Designing a minibinder against an archease-like protein

The target is the archease-like protein of Triparma, or possibly one domain of it.

Target sequence: MGIVDQQSLESDRLQSLQASSGSAKPGNYEYLPHTADIQLHSWGADLPEALGDLAKAMFGYMTDLNLVHAGEGPQGGGREISVEGHDLHTMVFAFLDEWLYRFHDEGFVGKEIEVYDLDEVKGRCKTRGVGEVFDMKKHKQGTEVKAITYSNMQVIKTDKRVDVYVIIDI

Starting binder sequence: QVYTEEEIEEFFKRLREEIKRLGLDVEIDDSDREMFLKFYRRNGGDIEKSVEKVIRRLLWRLRR

Folding the sequences together gives this model.
Amino acid sequence: MGIVDQQSLESDRLQSLQASSGSAKPGNYEYLPHTADIQLHSWGADLPEALGDLAKAMFGYMTDLNLVHAGEGPQGGGREISVEGHDLHTMVFAFLDEWLYRFHDEGFVGKEIEVYDLDEVKGRCKTRGVGEVFDMKKHKQGTEVKAITYSNMQVIKTDKRVDVYVIIDI
Amino acid sequence: QVYTEEEIEEFFKRLREEIKRLGLDVEIDDSDREMFLKFYRRNGGDIEKSVEKVIRRLLWRLRR
């Protein structure tokens, strides 16, 4: 089942709609293909834990994290970022988007991600990750994550648990 | 920073030229366009730097 099956079904439906539209009537509209989405779900005892595992889920979609070995020392496997949103959801977006950009820009894959300073009211967090740069000779190429979205984004808190849901474009 | 449609189109023109020069067989959809535009904006509108980073990203995609 996987992502390819989902894209195939939507592609077939889109072709059917376009065939019907293109043969009949003039109009100023079209149907455009759209990439498949996948939903990440993470959780933890608090929001920092859930966010750390959210980023780990994103990286684990792009490669097999069992093959990722965090380096030691200043050039090895450490990265730190700070992000700022205007509220909780924009902060979650910025958090994932900045880690995704590290992969897009330099190929960094985070094996473990920690949020060590979080201000939910101001929408600010500081986070660090350990991992390594993706190496085609060592690592398995999974599915490319292209963007973070706000679609159906949820942060659900109970007394004992936080759950985070984010849809990403692939 | 806000970039004009003309500035953005010049970036994509230069990117397409480099893809052709390197003979890369890639399909670029709307989400790719959004991702590449993010590179352009994050690099302060520097076309050469942005094209270089996008090309590195595309080479990663092609190495299946």

All structures and binding effects described here come from computation, and none is an experimental measurement.

1. The variant D32T/F39Q, in the binder's second helix, is predicted to leave affinity about unchanged. Thr32 hydrogen-bonds to the target's Lys146, where Asp32 forms a salt bridge. Phe39 rests against the target's Tyr101 and His104, whereas Gln39 only grazes them and Asp105. New hydrogen bonds from the binder's Lys53 and Arg56 to the target backbone may offset the lost packing. The starting design remains the incumbent, the best design so far, on which each new variant is built.

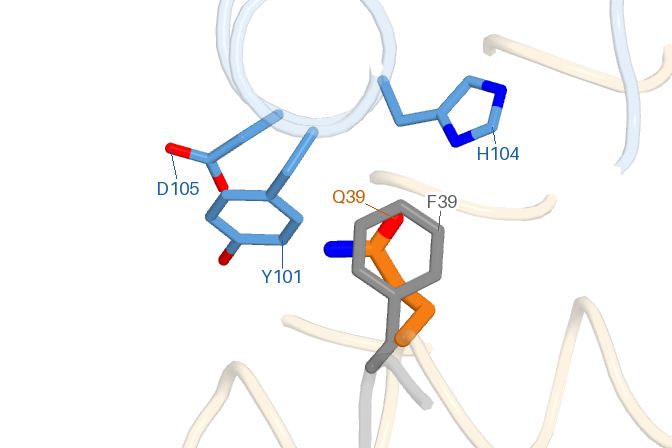
F39Q beside the target's Tyr101, His104 and Asp105, with the old side chain in gray, the new one in orange and target residues in blue. Each close-up shows one of several predicted models, with close polar atoms joined by dashes; some don't hold up in repeat predictions, and the text doesn't count them.

2. K38R/R63N is expected to enhance affinity. In helix 2, Lys38 makes only a salt bridge to the target's Asp97. Arg38 keeps it, hydrogen-bonds to the Asp97 backbone and to His104, and lies against Tyr101, as its broad guanidinium group allows. In the binder's C-terminal loop, Asn63 touches the target's Gln141 where Arg63 touches Met136. Either replacement could account for the gain, and both pass into the new incumbent.

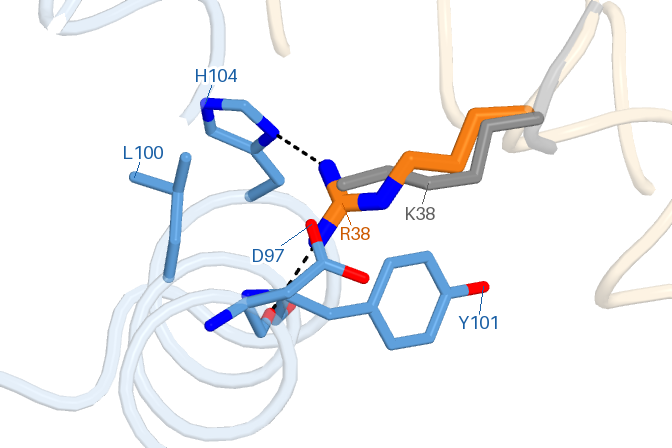
K38R with the target's Asp97, Leu100, Tyr101 and His104.

3. D32Y/R57Q is predicted to destabilize the complex severely, and no reliable binding arrangement emerges. The variant gives up the salt bridge from Asp32 to the target's Lys146. It also shortens Arg57 of helix 3, which lies against the target's Phe103 and His104 and hydrogen-bonds to the Phe103 backbone. Since losing that salt bridge is tolerated in variant 1, the bulk of tyrosine or the loss of arginine is the likelier cause.

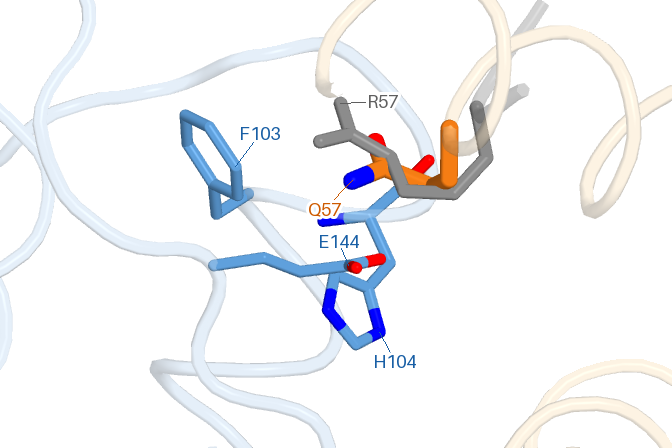
R57Q with the target's Phe103, His104 and Glu144.

4. For S31R/R61Q, the predicted effect is strongly negative. The model cannot place this binder with confidence. In the incumbent, Ser31 of helix 2 just brushes the target's Lys146, and Arg61 of helix 3 pairs with the target's Glu144, although it too lies near Lys146. The replacements plausibly cancel an attraction to the glutamate while bringing a large positive side chain toward the lysine.

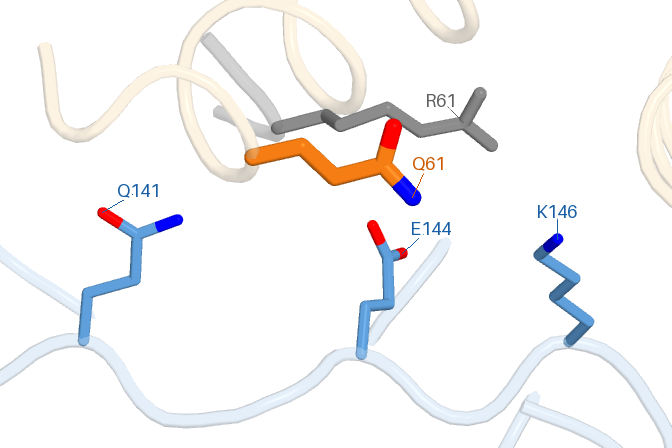
R61Q with the target's Gln141, Glu144 and Lys146.

5. R38N/F39K, at adjacent positions of helix 2, is computed to be highly unfavorable and yields no dependable model of the complex. Asparagine is short and neutral, so it cannot reproduce the salt bridge from Arg38 to the target's Asp97. Lysine puts a charge where Phe39 covers the target's Tyr101 and His104. Either change could disrupt this patch.

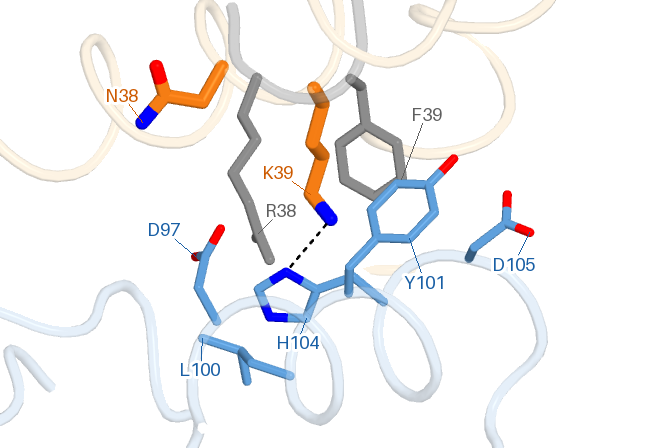
R38N/F39K with the target's Asp97, Leu100, Tyr101, His104 and Asp105.

6. The conservative pair R38K/W60F is expected to reduce affinity, and the binder's position becomes uncertain. Trp60, in helix 3, nestles among the target's Phe103, Phe134, Met136, Gln141 and Glu144, with a backbone hydrogen bond to Gln141. The smaller phenylalanine may fill this site less well. Lys38 also offers fewer hydrogen-bonding options than arginine, so the two effects cannot be separated here.

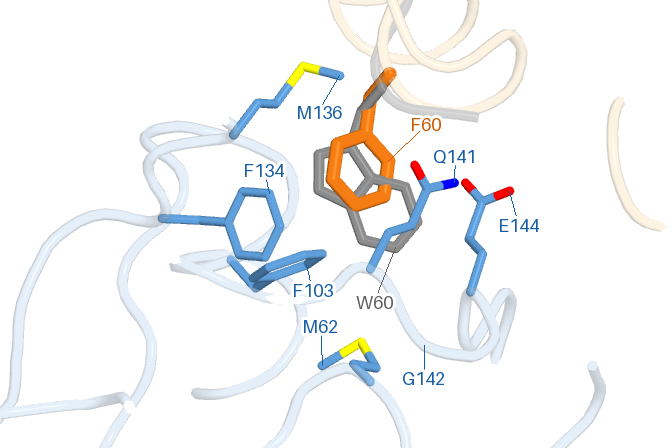
W60F among the target's Met62, Phe103, Phe134, Met136, Gln141, Gly142 and Glu144.

7. R56Y/N63W is disfavored by the calculation, which finds no convincing way to dock it. In the incumbent, Arg56 of helix 3 hydrogen-bonds to the backbone of the target's Asp105, and Asn63 rests on the target's Gln141. Large, rigid aromatic rings may be hard to accommodate at these polar contacts. The incumbent stands.

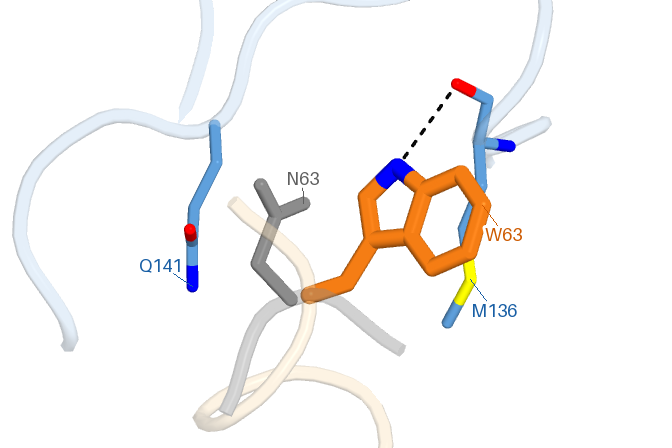
N63W with the target's Met136 and Gln141.

8. F39I/R42N, in helix 2, is predicted to stabilize the complex greatly. Ile39 keeps the contacts of phenylalanine with the target's Tyr101 and His104 and adds Asp105. Asn42 still lies against Tyr101 but gives up the arginine's salt bridges to the target's Asp97 and Glu98. The binder's Arg38 now pairs with both acids, though it loses its hydrogen bond to His104, and its Met35 moves from the target's Lys146 onto Leu100 and Tyr101. The smaller side chains may let the two helices fit more snugly. This variant becomes the incumbent.

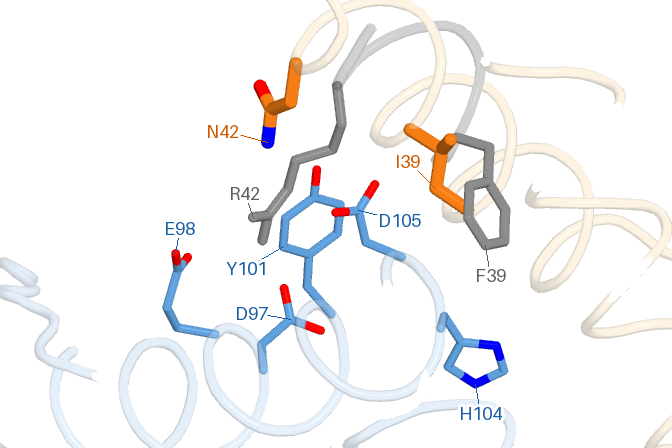
F39I/R42N with the target's Asp97, Glu98, Tyr101, His104 and Asp105.

9. S31F/I39T is expected to reduce affinity sharply, with no trustworthy bound structure. Threonine is branched like isoleucine but smaller and more polar, so it may cover the target's Tyr101, His104 and Asp105 less well. Phe31 adds a bulky ring where serine only skims the target's Lys146 and Ala147. As in variant 4, crowding at position 31 is possible but unproven.

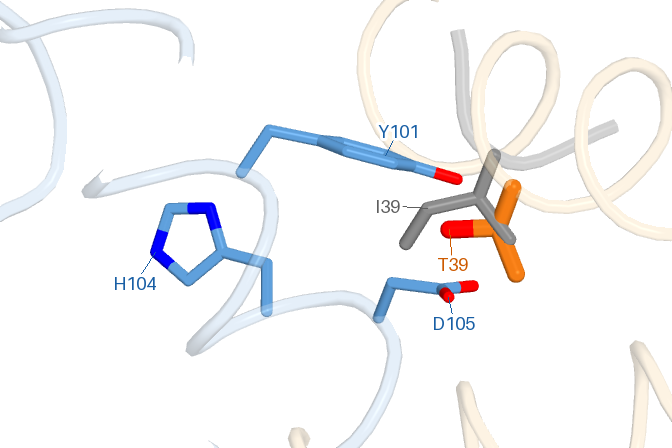
I39T with the target's Tyr101, His104 and Asp105.

10. The predicted effect of R16E/N42R is negative. Position 16, in helix 1, makes no lasting contact with the target in either form, which points to position 42. Arg42 regains a salt bridge to the target's Glu98 but comes near the like-charged Arg102. Meanwhile, the binder's Arg38 loses Glu98, and its Met35 leaves the target's Leu100 and Tyr101. A salt bridge can apparently cost more in neighboring contacts than it contributes.

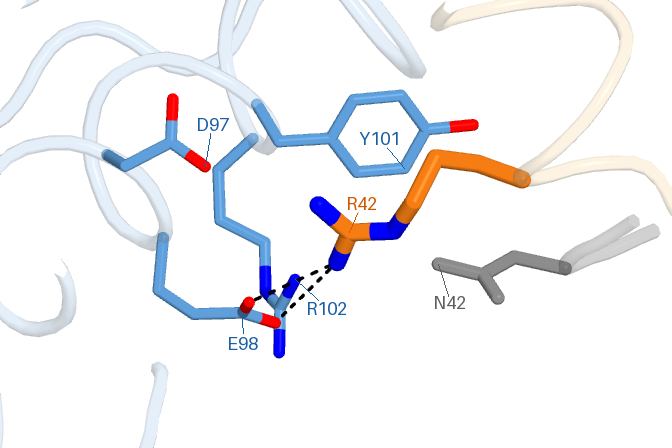
N42R with the target's Asp97, Glu98, Tyr101 and Arg102.

11. E34V/W60F is predicted to destabilize the complex substantially. Neither residue at position 34, in helix 2, has a steady partner on the target. Phe60 keeps most of the tryptophan's contacts and touches the target's Met62, but no longer reaches Thr143. The binder's Asn63 also loses a hydrogen bond to the target's Gln141, and its Ile39 parts from Asp105. The smaller ring is the likelier cause, although valine, a poorer helix former than glutamate, could contribute.

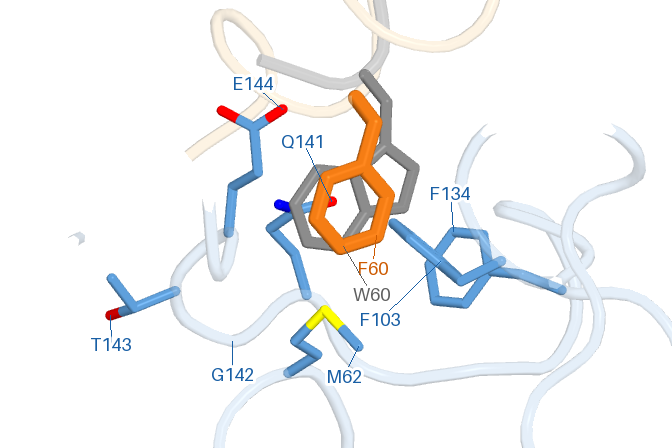
W60F at the target site lined by Met62, Phe103, Phe134 and Gln141 through Glu144.

12. N42R/W60F is computed to be very unfavorable. Arg42 again pairs with the target's Glu98, while the binder's Arg38 loses that partner and its Met35 withdraws from Leu100 and Tyr101. Phe60 again falls short of the target's Thr143. The loss exceeds that in variant 10, consistent with a separate cost for shrinking the ring at position 60.

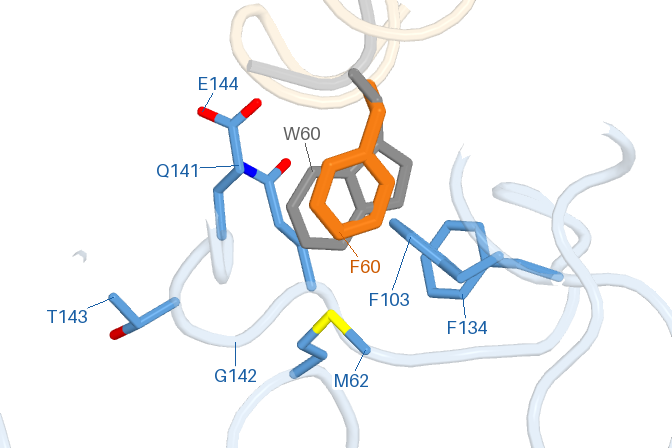
W60F beside the target's Phe103, Phe134, Gln141, Thr143 and Glu144.

13. R57L/N63M is strongly disfavored by the calculation. Leu57 keeps contact with the target's His104 but loses Phe103. Met63 exchanges a hydrogen bond to the target's Gln141 for packing against Phe134, Met136 and Gln141. In helix 2, Met35 slips off the target's Leu100 and Tyr101, and Ile39 off His104. The added nonpolar contact at the binder's tail evidently fails to make up for these losses.

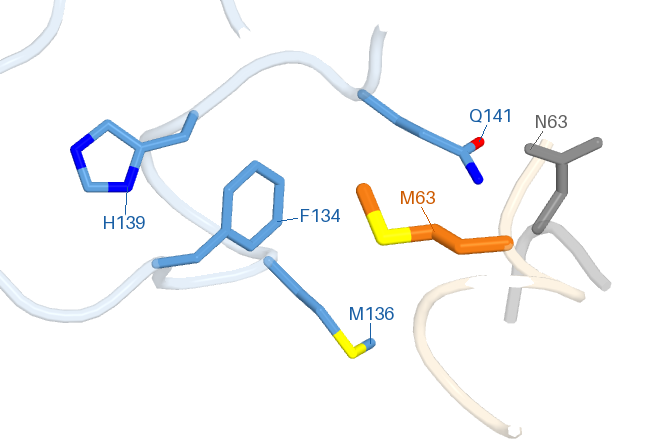
N63M with the target's Phe134, Met136, His139 and Gln141.

14. D32E/R38K is expected to enhance affinity. Asp32 forms a salt bridge with the target's Lys146 but also sits near the like-charged Glu144. The longer Glu32 lies against Lys146 with neither the salt bridge nor that repulsion. Lys38 preserves the arginine's contacts with the target's Asp97, Glu98 and Tyr101, and the binder's Ser31 gains a hydrogen bond to the target's Asp169. Relief of repulsion may explain the gain, though neither replacement is tested alone. Both enter the new incumbent, returning position 38 to its original lysine.

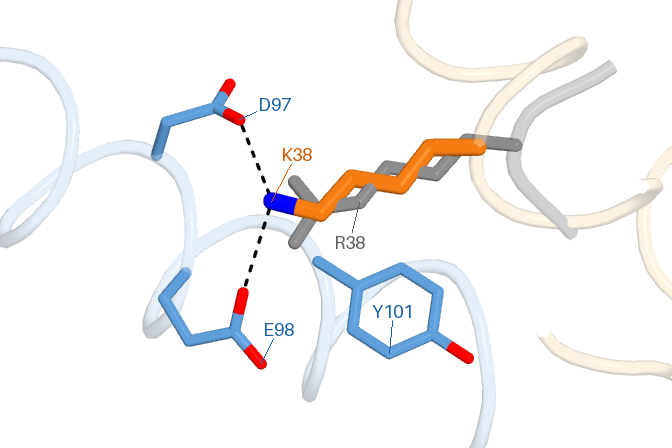
R38K with the target's Asp97, Glu98 and Tyr101.

15. Applied to this incumbent, E34V/W60F has a strongly negative predicted effect. This time no credible complex is obtained. Glu34 still has no steady partner, whereas Trp60 spans the target's Met62, Phe103, Phe134, Gln141, Thr143 and Glu144. The agreement with variant 11 suggests that this site calls for the full indole ring.

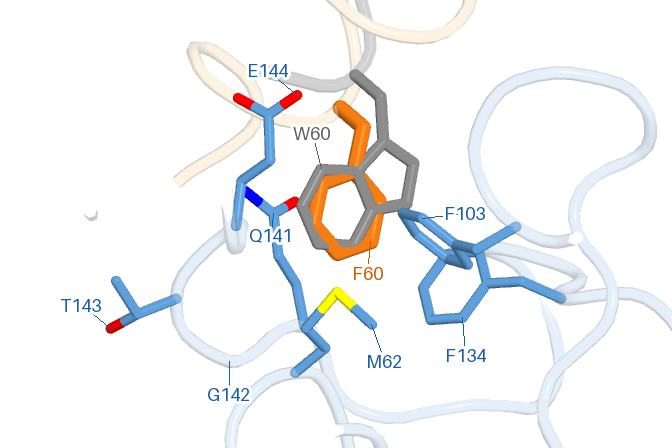
W60F with the target's Met62, Phe103, Phe134, Gly142 and Thr143.

16. E32N/M35L is computed to be highly unfavorable, leaving the binding arrangement unresolved. In the incumbent, Met35 of helix 2 fits against the target's Leu100, Tyr101 and His104. Leucine is also nonpolar, but its branched shape may not follow the same surface. Asn32, shorter than glutamate and uncharged, may also be a poorer neighbor for the target's Lys146.

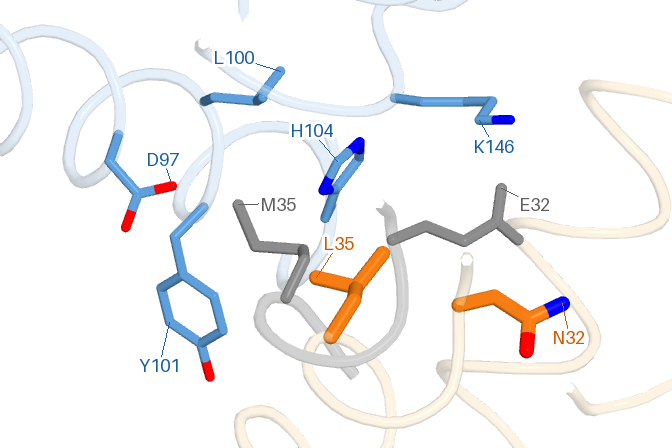
E32N/M35L with the target's Asp97, Leu100, Tyr101, His104 and Lys146.

17. N42R/W60F, now in the background of Glu32 and Lys38, is predicted to destabilize the complex. Arg42 trades the asparagine's hydrogen bond to the target's Tyr101 for a salt bridge to Glu98. Phe60 loses the target's Met62 and Thr143, and the binder's Asp29 approaches the like-charged Asp169 of the target. The penalty is milder than in variant 12, but the same replacements again appear to fit less well.

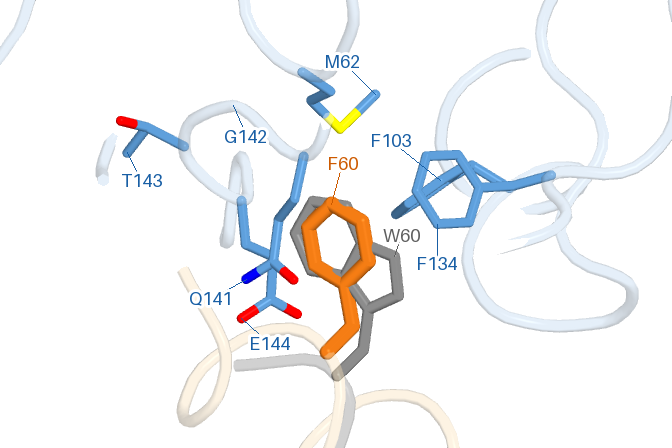
W60F near the target's Met62, Phe103, Phe134, Thr143 and Glu144.

18. K38R/N42R is expected to reduce affinity considerably. Arg38 pairs only with the target's Asp97, where lysine engages Glu98 as well. Arg42 takes Glu98 but forfeits the hydrogen bond to Tyr101, and the binder's Ser31 loses its bond to the target's Asp169. Arginines one helical turn apart may crowd each other here, although the contacts do not explain why the same pair is acceptable in variant 2, alongside Phe39.

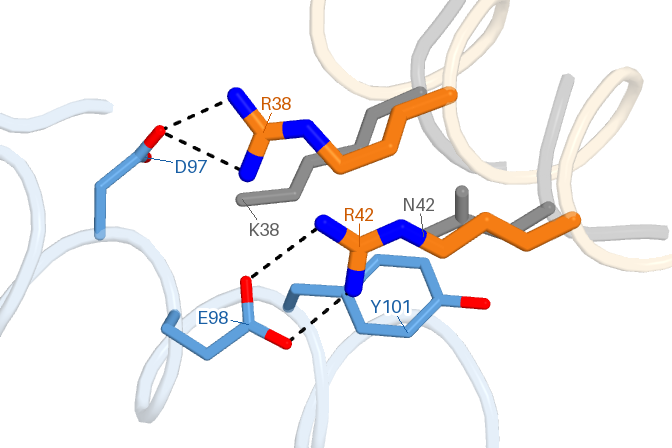
K38R/N42R with the target's Asp97, Glu98 and Tyr101.

Variant 14 is the best design overall. It differs from the start by D32E/F39I/R42N/R63N, has a confidently modelled interface and is predicted to bind much more strongly.

Final binder sequence: QVYTEEEIEEFFKRLREEIKRLGLDVEIDDSEREMFLKIYRNNGGDIEKSVEKVIRRLLWRLNR

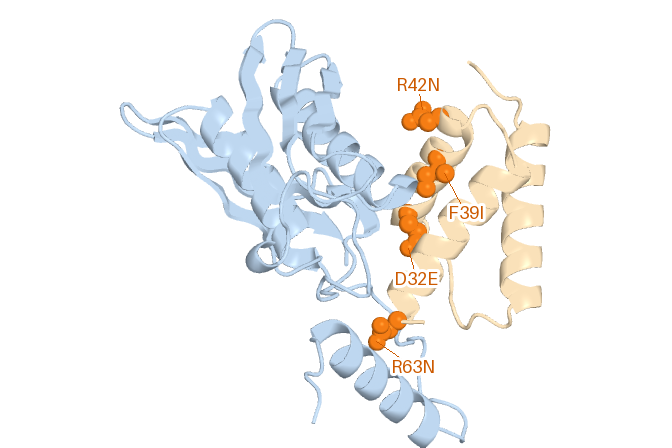
The final complex, with the target in pale blue, the binder in pale orange and side chains that differ from the start as orange spheres.

Against the target's Leu100, Tyr101 and His104, the predictions favor nonpolar side chains on binder helix 2, namely Met35 and Ile39, with a compact, neutral Asn42 beside Tyr101. The target's Asp97 and Glu98 appear well served by a single positive residue at position 38, either lysine or arginine. Near the target's Lys146 and Asp169, the favored combination is a small Ser31 with Glu32.

On binder helix 3, the predictions favor Trp60 in the site formed by the target's Met62, Phe103, Phe134 and the loop from Gln141 to Glu144. They also favor keeping Arg57 and Arg61, which both pair with Glu144 in the final model, and a small polar Asn63 against Gln141. The binder's Lys53 and Asp29 supply salt bridges to the target's Asp105 and Lys146, but neither is varied.

Because replacements come in pairs, each positional preference is an inference. The clearest changes to avoid are phenylalanine at position 60 and a return to arginine at 42, which are disfavored in every pairing tried. Bulky residues at 31, leucine at 35, and lysine or threonine at 39 likewise appear only in variants predicted to bind much more weakly.